A phenylalanine in a loop near the target's N-terminus, just beyond a pair of prolines, was the most distinctive residue of the site. Beside the loop lay helices bearing charged side chains and leucines. The target was an AlpA family transcriptional regulator from Pseudomonas, and the binder was a nanobody.

Target sequence: MDFIHTDSPPIFLLRLRDVMDRVGLRSSAIYQSVQRGTFPKPIRLGDSASVAWLDQEVDAWLRTRLMSRPPNPPPRKRRLKGGHEGGQIND

Starting nanobody: QVQLQESGGGLVQPGGSLRLSCAASGSGIRIYRMGWYRQPPGKQREWVATINDLGNAKYADSVKGRFAISRDNAKNTVYLQMNDLKPEDTAVYYCNAYGLLLDSWGQGTQVTVSS

Folding the sequences together gives this model.
Amino acid sequence: MDFIHTDSPPIFLLRLRDVMDRVGLRSSAIYQSVQRGTFPKPIRLGDSASVAWLDQEVDAWLRTRLMSRPPNPPPRKRRLKGGHEGGQIND
Amino acid sequence: QVQLQESGGGLVQPGGSLRLSCAASGSGIRIYRMGWYRQPPGKQREWVATINDLGNAKYADSVKGRFAISRDNAKNTVYLQMNDLKPEDTAVYYCNAYGLLLDSWGQGTQVTVSS
Repeated sequence: MDFIHTDSPPIFLLRLRDVMDRVGLRSSAIYQSVQRGTFPKPIRLGDSASVAWLDQEVDAWLRTRLMSRPPNPPPRKRRLKGGHEGGQIND
Repeated sequence: QVQLQESGGGLVQPGGSLRLSCAASGSGIRIYRMGWYRQPPGKQREWVATINDLGNAKYADSVKGRFAISRDNAKNTVYLQMNDLKPEDTAVYYCNAYGLLLDSWGQGTQVTVSS
């Protein structure tokens, strides 16, 4: 179907440059995050090596980061270990 | 923080044309896309056309080839050129601006296609 029912916005595709501009990351960071499963996977465009991202998925990723709490003070070692490899908003 | 003002609706005969405008005012929030939806009498609101911040446009099948969406970045305004209007195009047309923390709607403008 070519249309989106009711209030759903249509789906647009973003190329790497558009993704970089929207999320503020360099290409290497985007692809590393794709590989780790923490950024949406792109889709292939036809039978070429070219890829694109669904704008809805990129926007959802951004919303998750915008809903993160402000950074806490650097953690101290009085309660836990493993602080420097936290890949989330803690630490 | 984005306010939308639609204009250009009215009464037109079948086969006629109208041009809708939607001016966005306010700031601070990035608008990823703007578009038009319509609600025919007694029916659910349906998508008509959208243009994103890169200038790419998409259309519902029912309006392809007859309607054209465009934008004027200097005026922060989106337009819907509606040609070859048919009675089934009769609806209240709503402008929408969509972004990361933005989902604003206009109040709607009536388009009536009738002899």

All structures and binding changes came from computational modelling of the interface, and none was measured. Residues are numbered sequentially along each chain, without an antibody numbering scheme.

Initially, the binder's Arg33, Thr50, Asn52, Asn56 and Lys58 surrounded that phenylalanine, the target's Phe12, while CDR3 lay against the target's Leu62, Arg63 and Leu66. Each variant was built from, and compared with, the best design so far, called the working design.

## Position 59

With tyrosine 59 changed to phenylalanine, the variant likely ranked alongside the working design as a binder. Neither side chain at this CDR2 position touched the target consistently, so the hydroxyl probably had little to contribute. The mutation was not kept.

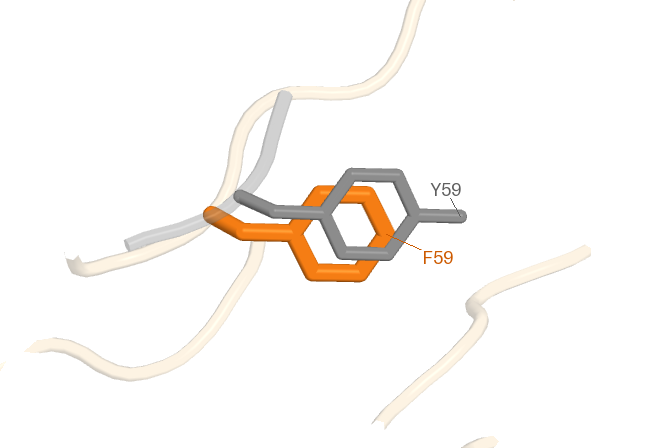
Tyrosine 59 to phenylalanine, with the old side chain gray and the new one orange; target residues, blue in the close-ups, are too distant to appear here. Throughout, dashed lines are the polar contacts of just the one model drawn; a bond that most other predictions lack is treated as absent in the text.

## Positions 30 and 50

The predicted consequence of arginine 30 to lysine and threonine 50 to lysine was weakened binding. In CDR1, Arg30 had formed a salt bridge with the target's Asp21; in CDR2, Thr50 had rested on the target's Pro10 and Phe12. The variant could not be placed reliably. A charge against those nonpolar rings may have been costly, though neither mutation was tested alone.

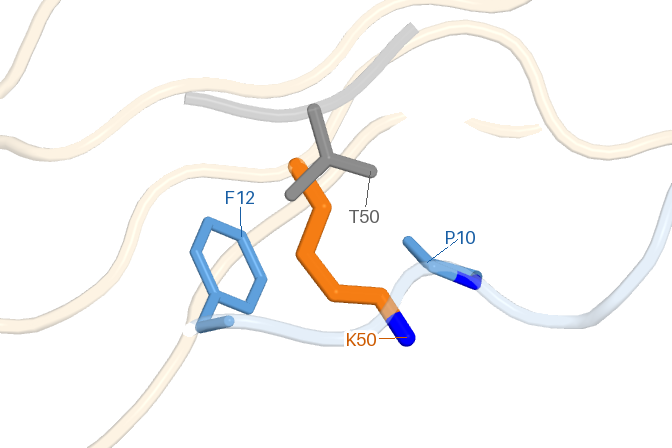
Threonine 50 to lysine beside the target's Pro10 and Phe12.

## Position 98

Engineered into CDR3, tyrosine 98 to arginine tightened predicted binding. Tyr98 had hydrogen-bonded to the target's Arg63, whereas Arg98 only grazed the target's Pro9, and the binder's Arg45 lost its salt bridge to the target's Asp7. These contacts did not explain the gain. The variant became the working design.

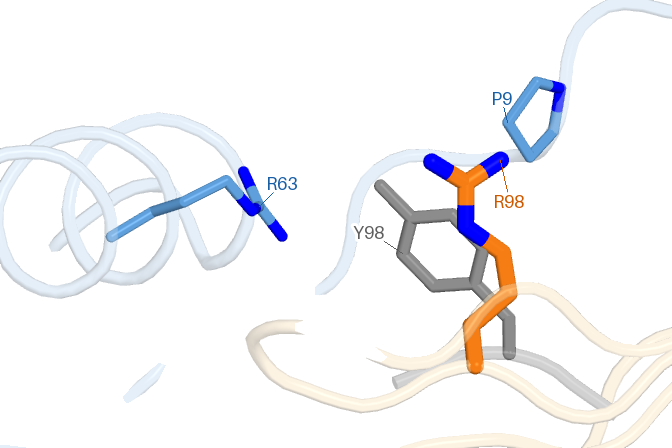
Tyrosine 98 to arginine with the target's Pro9 and Arg63.

## Positions 33 and 101

For arginine 33 to tryptophan with leucine 101 to valine, modelled binding deteriorated sharply, and no dependable complex emerged. Arg33 in CDR1 had touched the target's Phe12, hydrogen-bonded to its Pro10 backbone and paired with its Asp55. Tryptophan could not supply that charge, while valine shortened a CDR3 side chain resting on the target's Leu66. Either loss could have mattered.

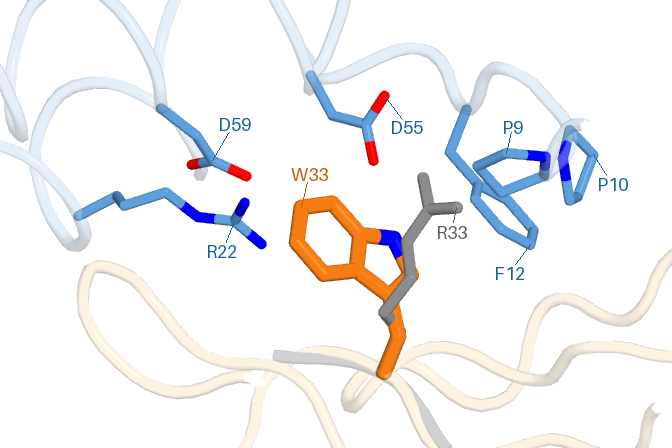
Arginine 33 to tryptophan, laid onto the earlier pose, near the target's Pro10, Phe12 and Asp55.

## Positions 52, 56 and 100

Consider asparagine 52 to methionine, asparagine 56 to lysine and leucine 100 to threonine, which together greatly worsened predicted binding. Both CDR2 asparagines had lain against the target's Phe12, and Leu100 in CDR3 against its Asp59, Leu62 and Leu66. The binder's position became uncertain, perhaps because both the loop and helix contacts were disturbed.

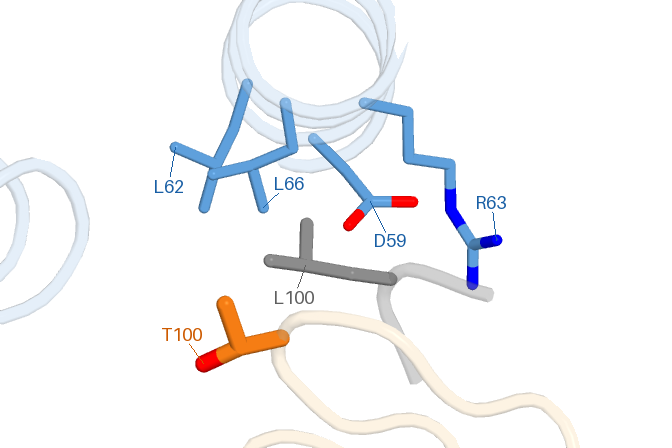
Leucine 100 to threonine beside the target's Asp59, Leu62, Arg63 and Leu66.

## Positions 50, 52 and 99

With threonine 50 to serine, asparagine 52 to tyrosine and glycine 99 to asparagine, the variant likely bound far less well than the working design. Serine removed a methyl group beside the target's Pro10 and Phe12, tyrosine added bulk beside Phe12, and asparagine replaced a flexible glycine that had brushed the target's Arg63. Without a trustworthy model of the complex, their effects could not be separated.

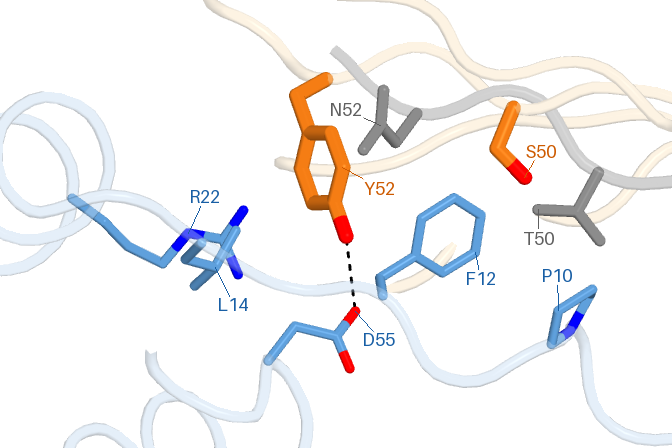
Asparagine 52 to tyrosine and threonine 50 to serine around the target's Pro10 and Phe12.

## Proline at position 32

The computed consequence of tyrosine 32 to proline was much weaker binding, with no well-defined pose. This CDR1 ring had lain against the target's Arg22 and Asp59. Proline offers little reach and restricts the backbone, so it may have both removed the contact and distorted the loop.

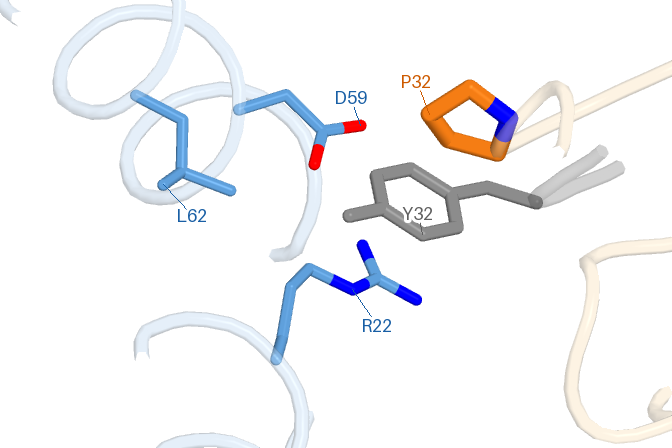
Tyrosine 32 to proline near the target's Arg22 and Asp59.

## Lysine at position 32

Introduced into the working design, tyrosine 32 to lysine greatly loosened predicted binding. Lysine could in principle have paired with the target's Asp59, but no convincing arrangement was found. Its slender chain may have been a poor substitute for a flat ring against the target's Arg22.

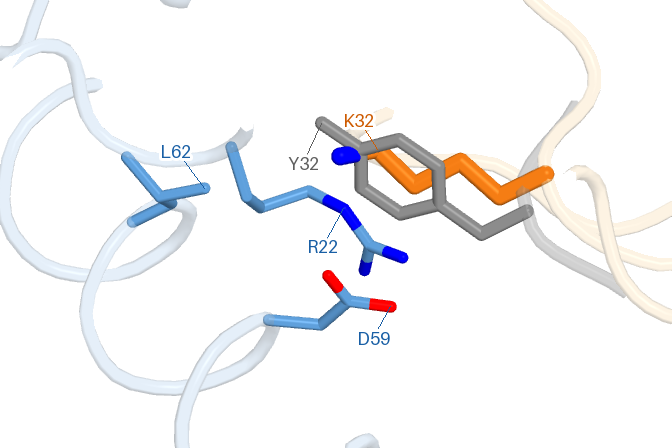
Tyrosine 32 to lysine near the target's Arg22 and Asp59.

## Phenylalanine at position 32

For tyrosine 32 to phenylalanine, modelled binding persisted essentially unchanged. Phe32 still met the target's Arg22 and Asp59, although the binder's Leu100 lost touch with Asp59. This suggested that the flat ring mattered more than the hydroxyl. The working design retained tyrosine.

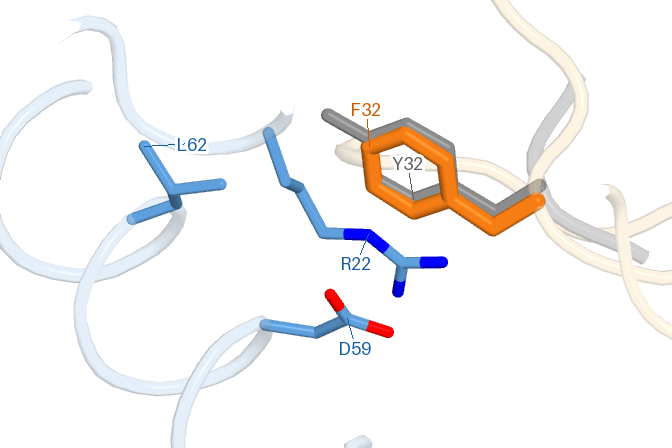
Tyrosine 32 to phenylalanine near the target's Arg22 and Asp59.

## Position 50

Consider threonine 50 to glutamate, which tended to worsen binding in the model. Glu50 kept the contacts with the target's Pro10 and Phe12, but those rings offered its carboxylate no partner. As with the earlier lysine, a charge seemed ill suited to this nonpolar spot.

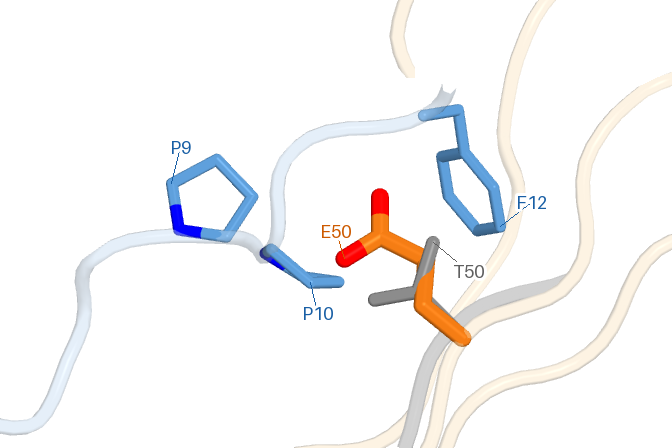
Threonine 50 to glutamate beside the target's Pro9, Pro10 and Phe12.

## Arginine 32 and lysine 33

With tyrosine 32 to arginine and arginine 33 to lysine, the variant likely ranked far above the working design as a binder. Arg32 lay against the target's Arg22, despite their like charges, and added a salt bridge to its Asp59. Arginine's flat, charged guanidinium group may have combined ring-like stacking with ion pairing, which lysine could not do. Lys33 preserved the contacts with the target's Pro10, Phe12 and Asp55 and also reached Pro9.

The pose shifted as well. The binder's Arg45 and Arg98 engaged the target's Asp7, and Leu101 met the target's Arg63, while Arg30 lost its bridge to the target's Asp21. Neither mutation could be credited alone, and both entered the working design.

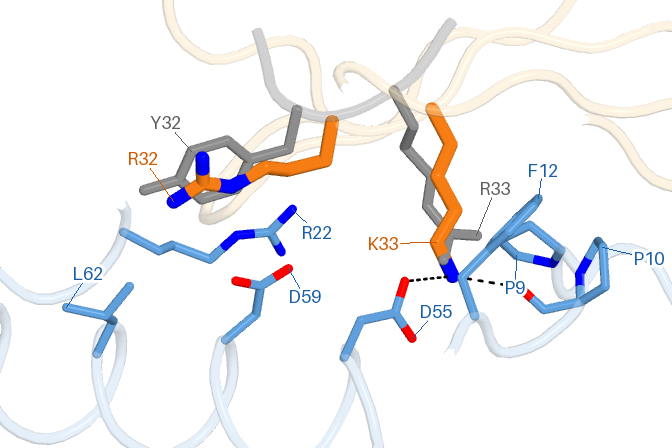
Tyrosine 32 to arginine and arginine 33 to lysine with the target's Phe12, Arg22, Asp55 and Asp59.

## Positions 57, 98 and 102

The predicted consequence of alanine 57 to isoleucine, arginine 98 to tyrosine and leucine 102 to phenylalanine was strengthened binding. Tyr98 gave up arginine's hydrogen bond to the target's Asp7 backbone, stayed against Pro9 and regained its bond to Arg63. Ile57, like alanine, only skimmed the target's Phe12, and position 102 remained without a lasting contact.

The preference at 98 may have changed with the shifted pose, or the other mutations may have helped indirectly. All three were carried forward.

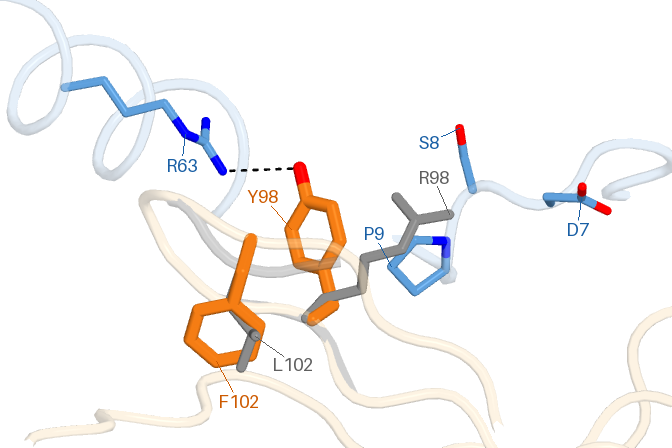
Arginine 98 to tyrosine and leucine 102 to phenylalanine, with the target's Asp7, Pro9 and Arg63.

## Positions 32, 33 and 54

Engineered together, arginine 32 to glutamine, lysine 33 to arginine and leucine 54 to isoleucine greatly loosened predicted binding and left the pose unresolved. Glutamine could not keep the salt bridge to the target's Asp59, a plausible cause. However, Arg33 also altered the group facing the target's Asp55, and Ile54 reshaped a side chain that had rested on its Asp18.

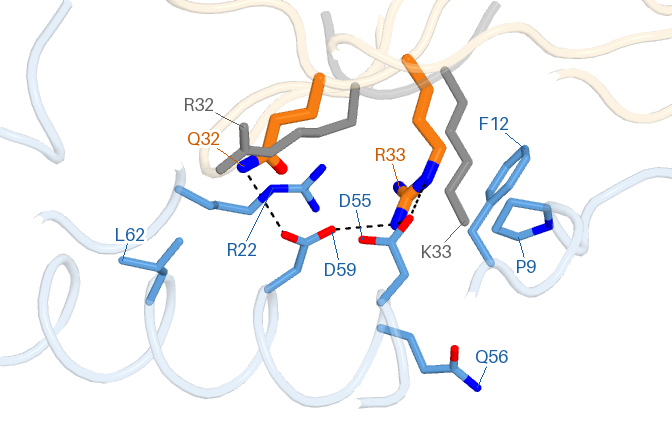
Lysine 33 to arginine and arginine 32 to glutamine near the target's Phe12, Arg22, Asp55 and Asp59.

## Position 52

For asparagine 52 to tyrosine alone, computed binding deteriorated severely, and the binder could not be positioned with confidence. An aromatic partner for the target's Phe12 might seem attractive, but the compact asparagine probably occupied a space too small for it. This also fitted the earlier variants carrying methionine or tyrosine here.

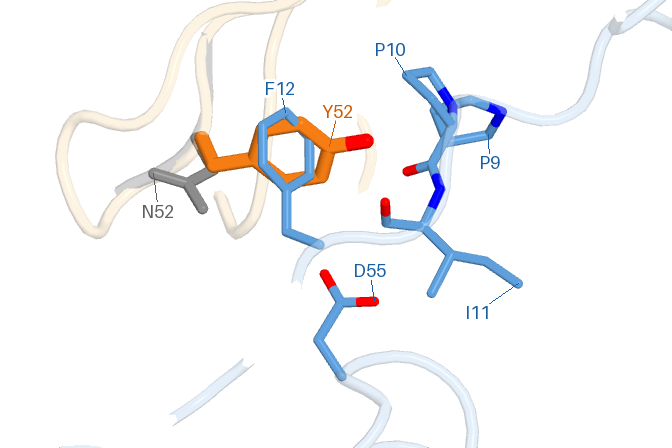
Asparagine 52 to tyrosine, laid onto the earlier pose, near the target's Phe12.

## Positions 32, 98 and 100

Consider arginine 32 to tyrosine, tyrosine 98 to glutamate and leucine 100 to aspartate, which greatly worsened modelled binding. No reliable structure resulted. The mutations removed the charge paired with the target's Asp59, took a ring from beside its Pro9, and put a carboxylate where leucine had met its Asp59 and Leu62. Repulsion and lost nonpolar contact may both have contributed.

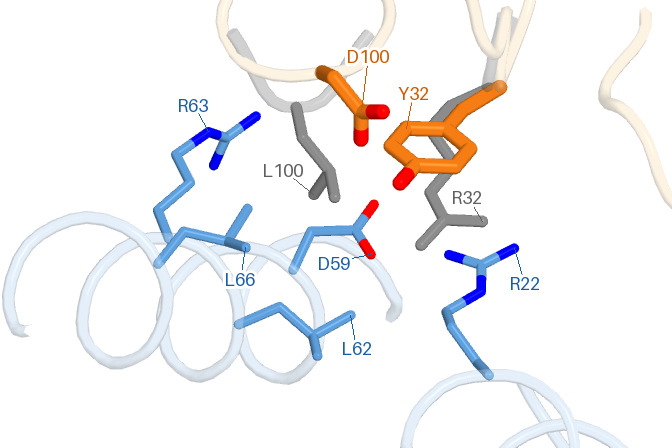
Arginine 32 to tyrosine and leucine 100 to aspartate, laid onto the earlier pose, near the target's Arg22, Asp59 and Leu62.

## Histidine 32 and tyrosine 33

With arginine 32 to histidine and lysine 33 to tyrosine, the variant likely ranked far below the working design as a binder. His32 still touched the target's Arg22, while Tyr33 met its Phe12 and hydrogen-bonded to its Arg22, Asp55 and Asp59. The binder's Arg30 also recovered its bridge to the target's Asp21. These gains apparently could not replace the salt bridges to Asp55 and Asp59 and the bond to the Pro10 backbone.

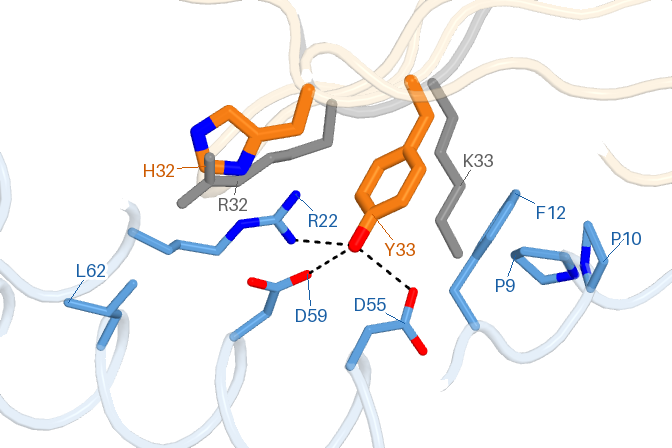
Lysine 33 to tyrosine and arginine 32 to histidine with the target's Phe12, Arg22, Asp55 and Asp59.

## Positions 32 and 99

The predicted consequence of arginine 32 to serine and glycine 99 to serine was much weaker binding. Ser32 scarcely reached the target's Asp59 and no longer met its Arg22, while Ser99 lost glycine's backbone hydrogen bond to the target's Arg63. Either loss could have outweighed a renewed contact between the binder's Leu100 and the target's Leu66.

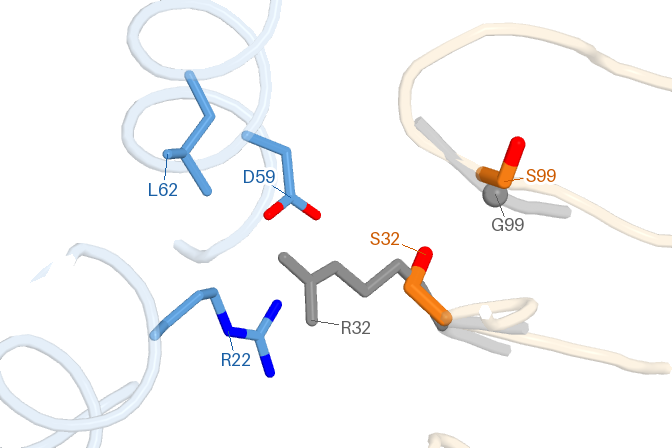
Arginine 32 to serine and glycine 99 to serine, with the target's Arg22, Asp59 and Leu62.

## Tryptophan at position 98

Introduced into the working design, tyrosine 98 to tryptophan preserved predicted binding. Trp98 stayed against the target's Pro9 but lacked the hydrogen bond to its Arg63, suggesting that the bond was dispensable or that the larger ring compensated. Tyrosine was retained.

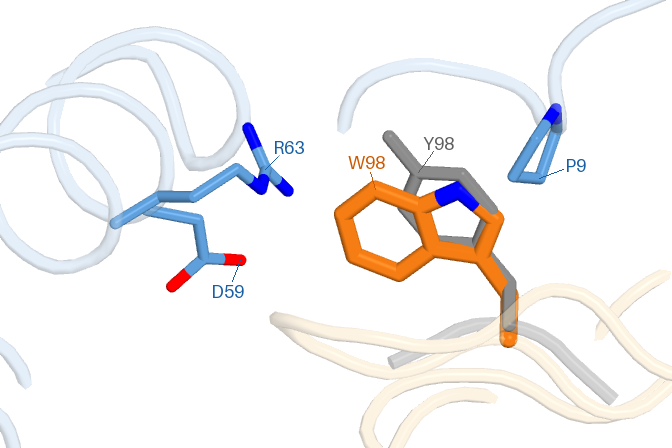
Tyrosine 98 to tryptophan with the target's Pro9, Asp59 and Arg63.

## What the predictions favored

The best design overall carried Arg32, Lys33, Ile57 and Phe102, with Tyr98 restored. It had a confidently modelled interface and was predicted to bind far better than the starting nanobody.

Final sequence: QVQLQESGGGLVQPGGSLRLSCAASGSGIRIRKMGWYRQPPGKQREWVATINDLGNIKYADSVKGRFAISRDNAKNTVYLQMNDLKPEDTAVYYCNAYGLLFDSWGQGTQVTVSS

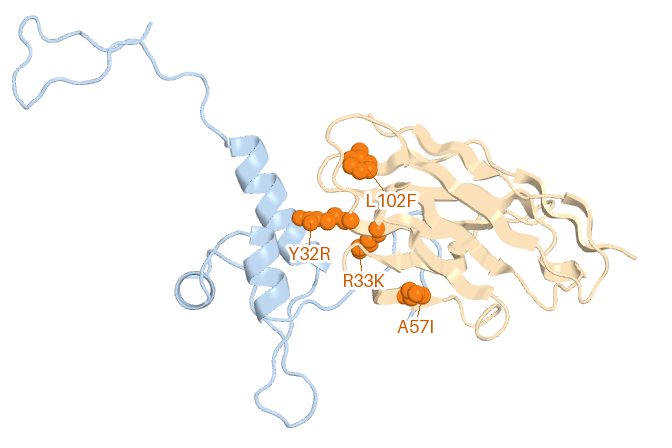
The final complex, with the target pale blue, the binder pale orange and the side chains that differ from the start as orange spheres.

The predictions favored Arg32 and Lys33 as a pair, facing the target's Asp59 and Asp55. A flat group at 32 seemed to suit the target's Arg22, although histidine did not suffice alongside Tyr33. Around the target's Pro10 and Phe12, they favored compact, uncharged Thr50 and Asn52.

In CDR3, either tyrosine or tryptophan served at 98, beside the target's Pro9. Gly99 and Leu100 offered backbone hydrogen bonds to the target's Arg63, with the leucine covering its Leu62, although neither was mutated alone. The binder's Arg45 and Asp53, bridging to the target's Asp7 and Arg22, went untested.

The changes to avoid, according to the predictions, were a charge at 50, bulk at 52, and proline or lysine at 32. Combinations that removed the positive charge at 33 or made position 100 polar were also disfavored.